The target is an SCP2 domain-containing protein from Burkholderiales.

Target sequence: MKLYDEQWVSELARRAASDEVFQRKARGFDAIYQYVVKPPKESAGDKPFVWWIKFPEATVHGLGLHEKPSFTMTTSYEIFHDVLAGKTNAIVALTARRIFVAGDLLKLLRFTAAINRIVELMQGIPAEAEGGLGPIA

Starting minibinder sequence: MTELEKKIELISSVLSPFFALLNEMEEEGEGETEKFKELLKLVEKFYRAYMNDVEAITEKDLKEFVNEFFKILN

Modelled complex:
């Protein structure tokens, strides 16, 4: 499947919804999390990849912009790929604002274990990347 | 990487474990203790200063933050 497409988002949501570790770590993580990933530099002009998930239950998710997300994470294709490839720690990317958060970032950062686990689930989904970047998983 | 980007990465790499420690303390039921509240206040204050003006944060400021955190923790 292709990274950040509809099938990928649905698979992430399915895994998160059934992952006991994530569900335990994400108590109090209840919010609508929106992601905006810019296209790779070689495709600069293409539309961003946009999805949202209501965590922790994750069964409520969609493509495109949500009307009233609690958090919007915005980043480049290359930075998010680095996180998924294990080259950059997700919490460091958030604190360094390489992943920009619209919303209460300090409240989000109180859930580092849940964030790390959702990234681990993303890292486990076999996916093809664009922009000459290697596959995930 | 620019010198500013290197500084941001350094400070973020130092701060991220403290957010993890606070999360772990909260998961273990310490989230209502005065110790936890003091630690959380310290970390949030430093991070707000960092977000406001990272160029104003010195190595001394960072070391003082770390020392104060462990002084409260212990």
């Amino acid at each position: 499947m292709k990274l950040y497409d509809e099938q990928w988002v649905s698979e992430l949501a399915r895994r998160a919804a059934s992952d006991e570790v994530f569900q335990r770590k994400a108590r109090g993580f209840d919010a609508i999390y929106q992601y905006v990933v810019k296209p790779p530099k070689e495709s600069a002009g293409d539309k961003p990849f946009v999805w949202w998930i209501k965590f922790p239950e994750a069964t409520v998710h969609g493509l495109g912009l949500h009307e009233k997300p609690s958090f919007t994470m915005t980043t480049s294709y290359e930075i998010f790929h680095d996180v998924l490839a294990g080259k950059t720690n997700a919490i460091v990317a958030l604190t360094a604002r390489r992943i920009f958060v619209a919303g209460d970032l300090l409240k989000l950062l109180r859930f580092t274990a849940a964030i790390n686990r959702i990234v681990e689930l993303m890292q486990g989904i076999p996916a093809e990347a664009e922009g000459g970047l290697g596959p995930i998983a | 990487m620019t010198e500013l980007e290197k500084k941001i990465e350094l400070i973020s790499s130092v701060l991220s474990p403290f957010f993890a420690l606070l999360n772990e303390m909260e998961e273990e039921g310490e989230g209502e203790t005065e110790k936890f509240k003091e630690l959380l206040k310290l970390v949030e204050k430093f991070y707000r200063a960092y977000m406001n003006d990272v160029e104003a944060i010195t190595e001394k400021d960072l070391k003082e933050f770390v020392n104060e955190f462990f002084k409260i923790l212990n």

All structures and outcomes here are computed predictions, and none has been confirmed by experiment.

## Variant 1: N23G

Binder N23, in helix 1, hydrogen bonds to target T112 and the backbone of R110, T112 and A113, and rests against R110 and F111. What happens when it becomes glycine?

Prediction: Binding is expected to weaken greatly. G23 only grazes target R110, and the binder's E27 loses its salt bridge to target K25. Losing the amide's hydrogen bonds is the likely cause, and glycine may also loosen the helix.

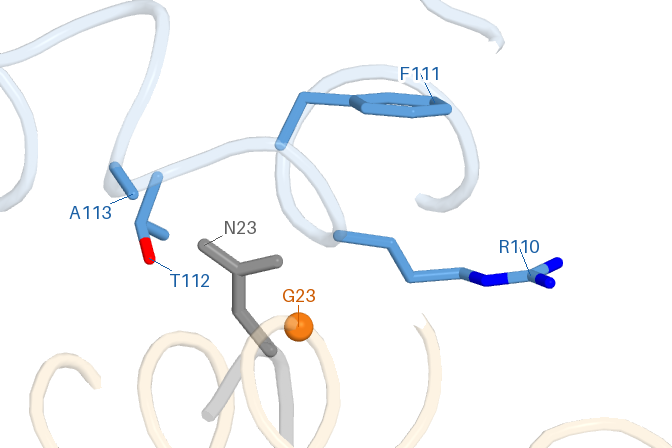
N23G near target R110, F111, T112 and A113, with the old side chain in gray, the new in orange and target residues in blue. Here and below, any dashes link polar atoms that lie close in one sampled model; some don't hold up in repeat predictions, and the text doesn't count them.

## Variant 2: E27K

Binder E27, one turn along helix 1, forms a salt bridge with target K25. What does reversing its charge do?

Prediction: The edit is predicted to be strongly deleterious. The complex cannot be modelled with confidence, so the contacts of K27 are unknown. Replacing an attraction to K25 with a repulsion is a plausible explanation.

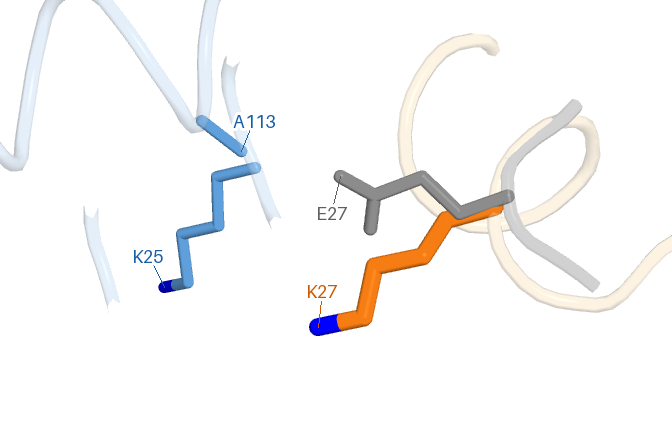
E27K beside target K25 and A113.

## Variant 3: E5K

Binder E5, early in helix 1, has no consistent contact with the target. How does lysine fare here?

Prediction: The change is predicted to be neutral, and the parent stays. K5 finds no lasting partner either, which suggests that charge matters little at this position.

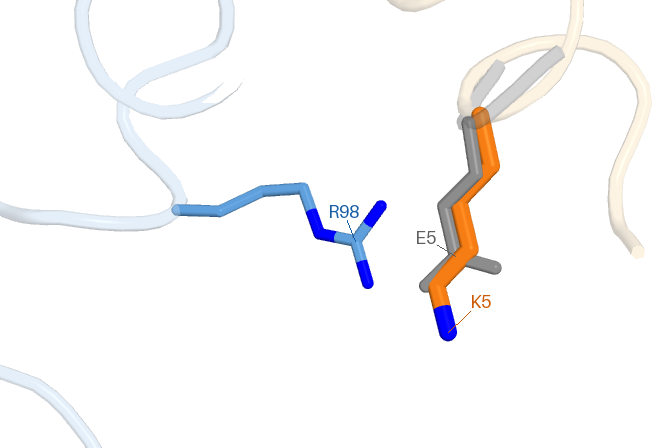
E5K with target R98.

## Variant 4: A20I

Binder A20, in helix 1, only brushes target T112. What follows from a larger, branched isoleucine?

Prediction: A20I is predicted to strengthen binding, and this variant becomes the parent. I20 lies against target I91 and T112, while binder S16 gains contact with target V92. The added hydrocarbon probably fills space that alanine leaves open.

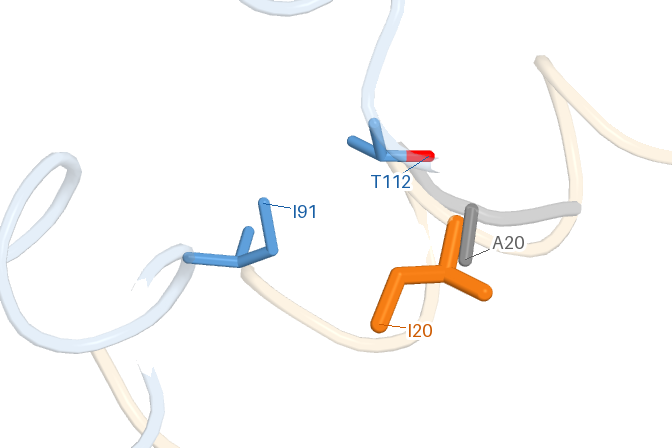
A20I beside target I91 and T112.

## Variant 5: Y47L

Binder Y47, in helix 2, hydrogen bonds to the backbone of target T95 and sits against T95, L105 and L106. What is the effect of leucine?

Prediction: Modelled binding is much weaker. L47 makes only marginal contact with target L109, and new contacts between binder Y50 and target R97 do not compensate. Leucine is hydrophobic, but it seems to lack the reach needed here and has no hydroxyl to offer the backbone.

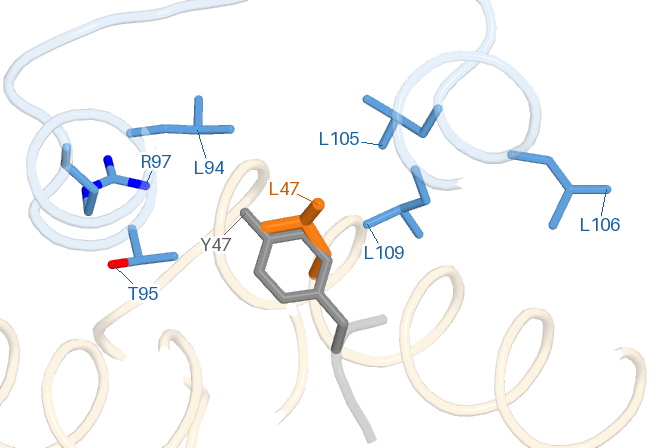
Y47L among target L94, T95, R97, L105, L106 and L109.

## Variant 6: R48I

Binder R48, in helix 2, leans on target L106. How does isoleucine compare?

Prediction: R48I is predicted to weaken binding. I48 still meets L106, so the contacts do not explain the result. A more hydrophobic side chain is not automatically preferred next to a target leucine.

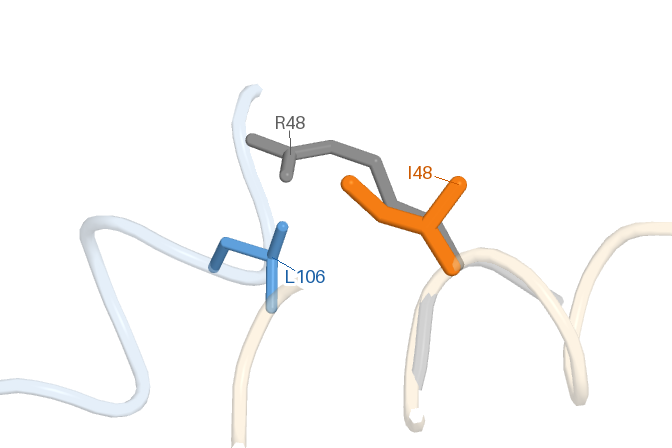
R48I beside target L106.

## Variant 7: F19W

Binder F19, in helix 1, nestles against target T95, L106 and L109. What does a larger aromatic ring do?

Prediction: The edit is predicted to be highly deleterious. W19 keeps L106 and L109 but loses T95. Binder N23 loses its hydrogen bonds to the backbone of target T112 and A113, and binder Y47 its bond to that of T95. The bulkier ring probably pushes its neighbours out of position.

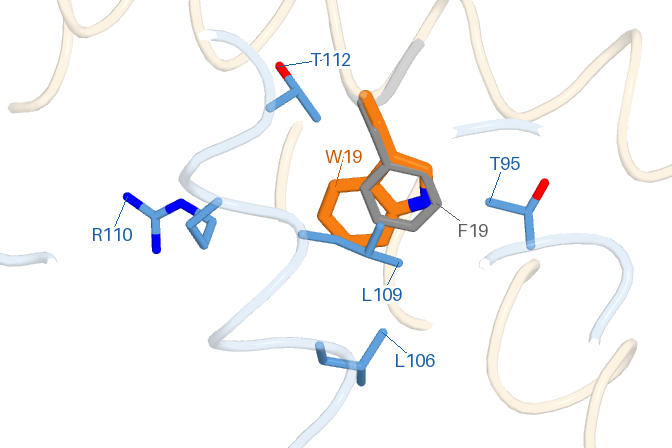
F19W among target T95, L106, L109, R110 and T112.

## Variant 8: F36R

Binder F36, in helix 2, makes glancing contact with target R110. What happens with arginine in its place?

Prediction: A large loss of binding is predicted. R36 has no stable target contact, and R110 trades its salt bridge with binder E26 for one with binder E44. The new positive charge may displace R110, and losing the ring may also disturb the binder's own packing.

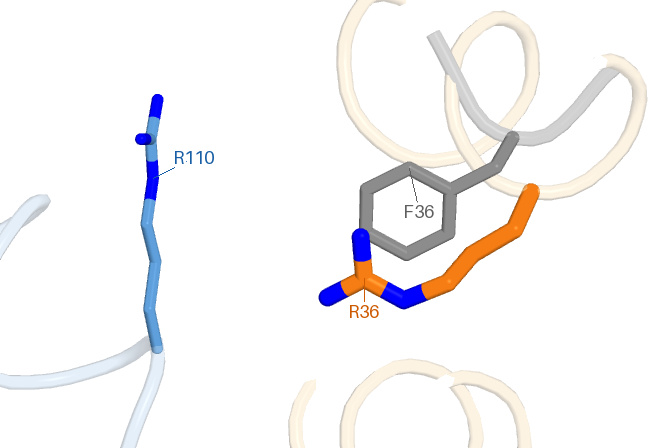
F36R near target R110.

## Variant 9: E26K

Binder E26, in helix 1, forms a salt bridge with target R110. How does the design respond to lysine?

Prediction: E26K is predicted to weaken binding sharply. K26 hydrogen bonds to the backbone of R110, whose side chain now pairs with binder E44. Neither contact appears to make up for putting a positive charge where R110 had an acidic partner.

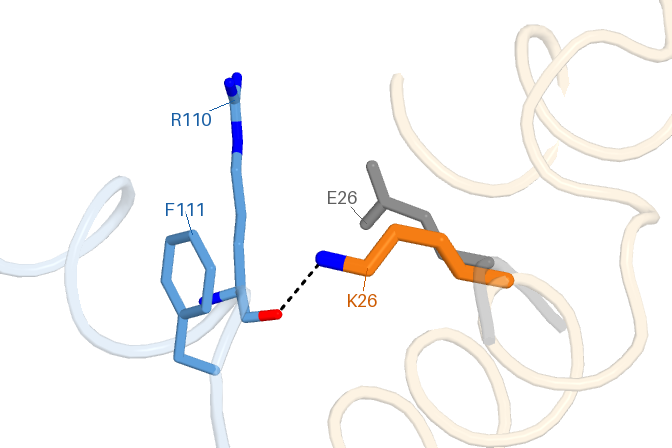
E26K beside target R110 and F111.

## Variant 10: F18A

Binder F18, in helix 1, has no regular contact with the target. What comes of trimming it to alanine?

Prediction: F18A is predicted to be beneficial and joins A20I in the parent. A18 also stays clear of the target, but other residues shift. Binder S12 gains a hydrogen bond to target T95, binder Y50 bonds through its backbone to target R97, and binder Y47 leaves T95 and meets L109. The benefit is presumably indirect, perhaps from a change in how the helices settle.

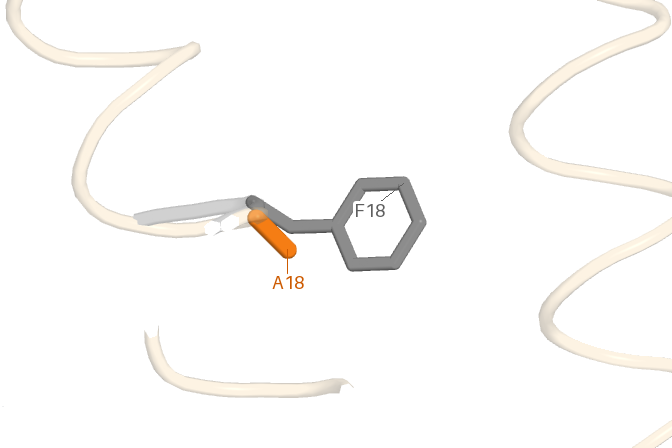
F18A, with no target residue close enough to be drawn.

## Variant 11: E9K

Binder E9, in helix 1, forms a salt bridge with target R98 in the current parent. What does a switch to lysine do?

Prediction: Binding is predicted to strengthen, so E9K is carried forward with A20I and F18A. K9 has no persistent target contact. Binder I8 now reaches target R97, and binder F19 moves from target L106 to I91 and L94, although binder S12 and S16 give up some contacts. Releasing the salt bridge may let helix 1 sit more favorably.

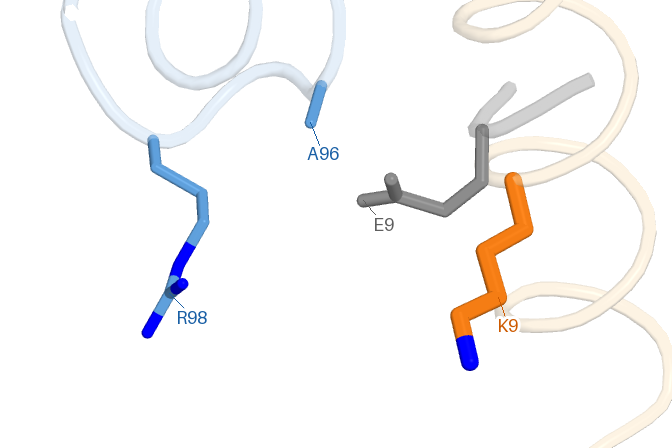
E9K near target A96 and R98.

## Variant 12: L15Y

Binder L15, in helix 1, rests against target T95. How does tyrosine fare?

Prediction: The variant is predicted to bind far more weakly than the parent. Y15 scarcely reaches T95, and binder F19 and L40 lose contact with target L94 and R110, respectively. The long, rigid side chain probably fits poorly where leucine sits, unsettling both helices.

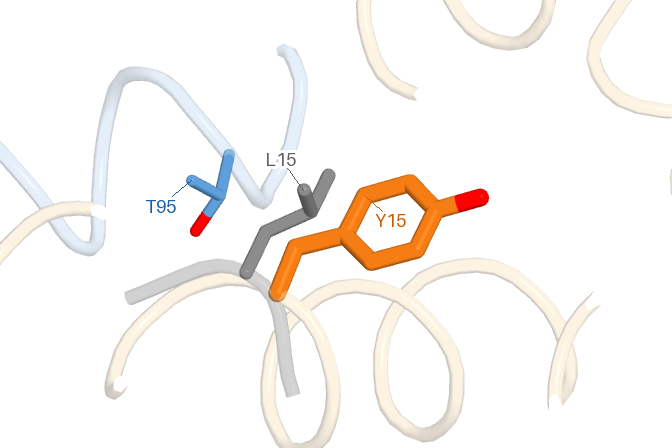
L15Y beside target T95.

## Variant 13: E26K

Binder E26 still pairs with target R110 now that the parent includes F18A and E9K. What does lysine do in this setting?

Prediction: The edit is again predicted to be strongly deleterious. K26 bonds to the backbone of R110 as before, while binder F19 slips from target I91 and L94 back to L106. The same result in two parents supports a preference for negative charge here.

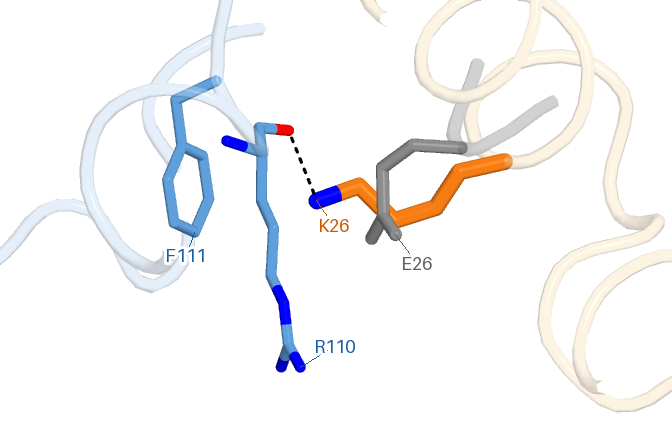
E26K in the updated parent, beside target R110 and F111.

## Variant 14: R48K

Binder R48 lies against target L105 in the current parent. What is the effect of lysine, which has the same charge?

Prediction: R48K is predicted to weaken binding. K48 touches target L106 instead. Binder Y47 and M51 lose hydrogen bonds to the target, at L94 and R97 respectively. Since isoleucine also falls short, arginine's length and shape may matter more than charge or hydrophobicity alone.

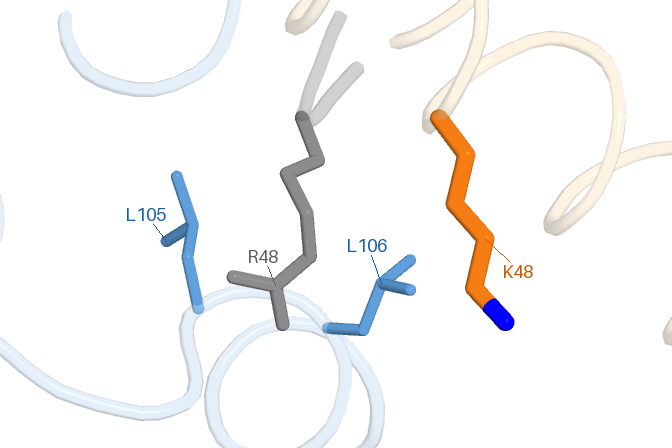
R48K beside target L105 and L106.

## Variant 15: E27H

Binder E27 retains its salt bridge with target K25. How does a mostly uncharged histidine compare?

Prediction: This edit is predicted to be deleterious. H27 touches K25 but forms no salt bridge. Together with the larger penalty for lysine in an earlier parent, this suggests that removing the negative charge is costly and reversing it more so.

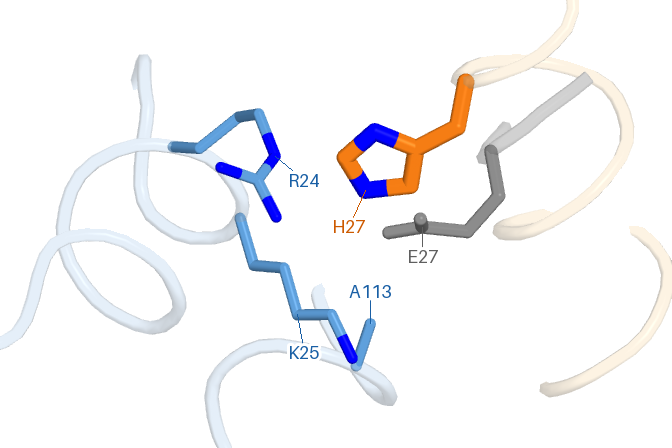
E27H near target R24, K25 and A113.

## Variant 16: G31R

Binder G31, in the loop between helices 1 and 2, hydrogen bonds through its backbone to target R110. What happens when it becomes arginine?

Prediction: Computed binding weakens, and the parent is kept. R31 only skims R110, and binder F19 loses target I91 and L94. The loop may need glycine's flexibility to present its backbone, and another positive charge near R110 is probably unfavorable.

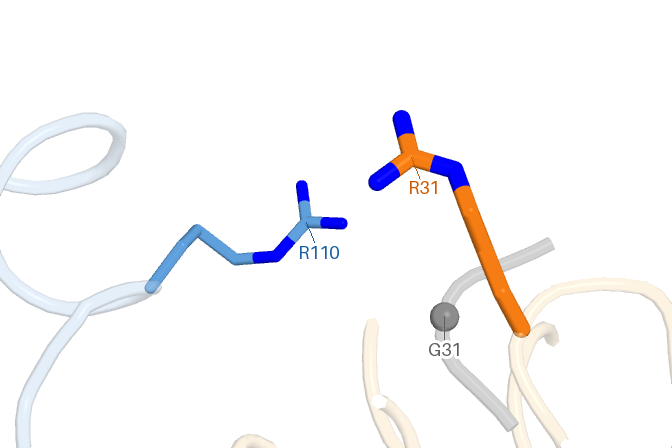
G31R near target R110.

## Variant 17: I8A

Binder I8, in helix 1, sits against target A96 and R97. What does shortening it to alanine do?

Prediction: I8A is predicted to weaken binding substantially. A8 keeps only faint contact with A96. Farther along the helix, binder F19 loses target I91 and L94, and binder N23 no longer presses against target A113. Isoleucine's bulk likely helps hold the whole helix in place.

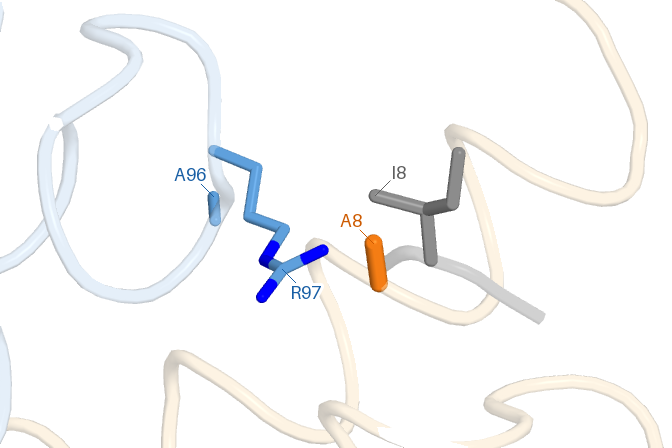
I8A beside target A96 and R97.

## The best design

The best design carries F18A, E9K and A20I. It is predicted to bind far more strongly than the starting design, and its interface is modelled with confidence.

Final sequence: MTELEKKIKLISSVLSPAFILLNEMEEEGEGETEKFKELLKLVEKFYRAYMNDVEAITEKDLKEFVNEFFKILN

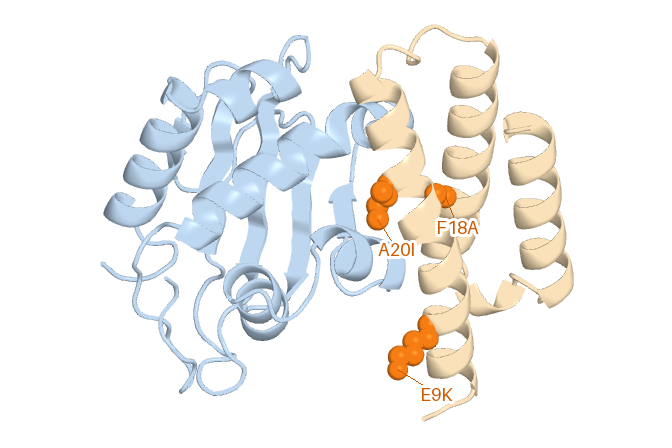
The whole final complex, with the target in pale blue, the binder in pale orange and side chains that differ from the start as orange spheres.

## What this target wants from a binder

The predictions favor closely fitted hydrophobic side chains against the target's helical patch of I91, L94, T95, A96, L105, L106 and L109. On the binder, that means isoleucine at 8, leucine at 15, phenylalanine at 19 and tyrosine at 47, whose hydroxyl can also bond to the target's backbone. Both shrinking (I8A, Y47L) and enlarging (L15Y, F19W) are strongly disfavored. Isoleucine is preferred to alanine at 20, although it is not a steady contact in the final model.

Polar contacts surround this patch. The predictions favor asparagine at binder position 23 for hydrogen bonds to target T112 and A113, and glutamates at 26 and 27 facing target R110 and K25. They also favor keeping G31 and F36 near R110, and arginine over lysine or isoleucine at 48. In the final model, binder S12 and S16 bond to target T95, and binder Y50 and M51 engage target R97, though no edit tests these positions.

Positive charge is best avoided at binder positions 26, 27, 31 and 36, near the target's K25 and R110. Elsewhere it can be acceptable: lysine is predicted to be neutral at 5 and beneficial at 9, even at the cost of a salt bridge. The predictions favor K9 and A18 although neither holds a steady target contact, probably because of how they position the residues that do.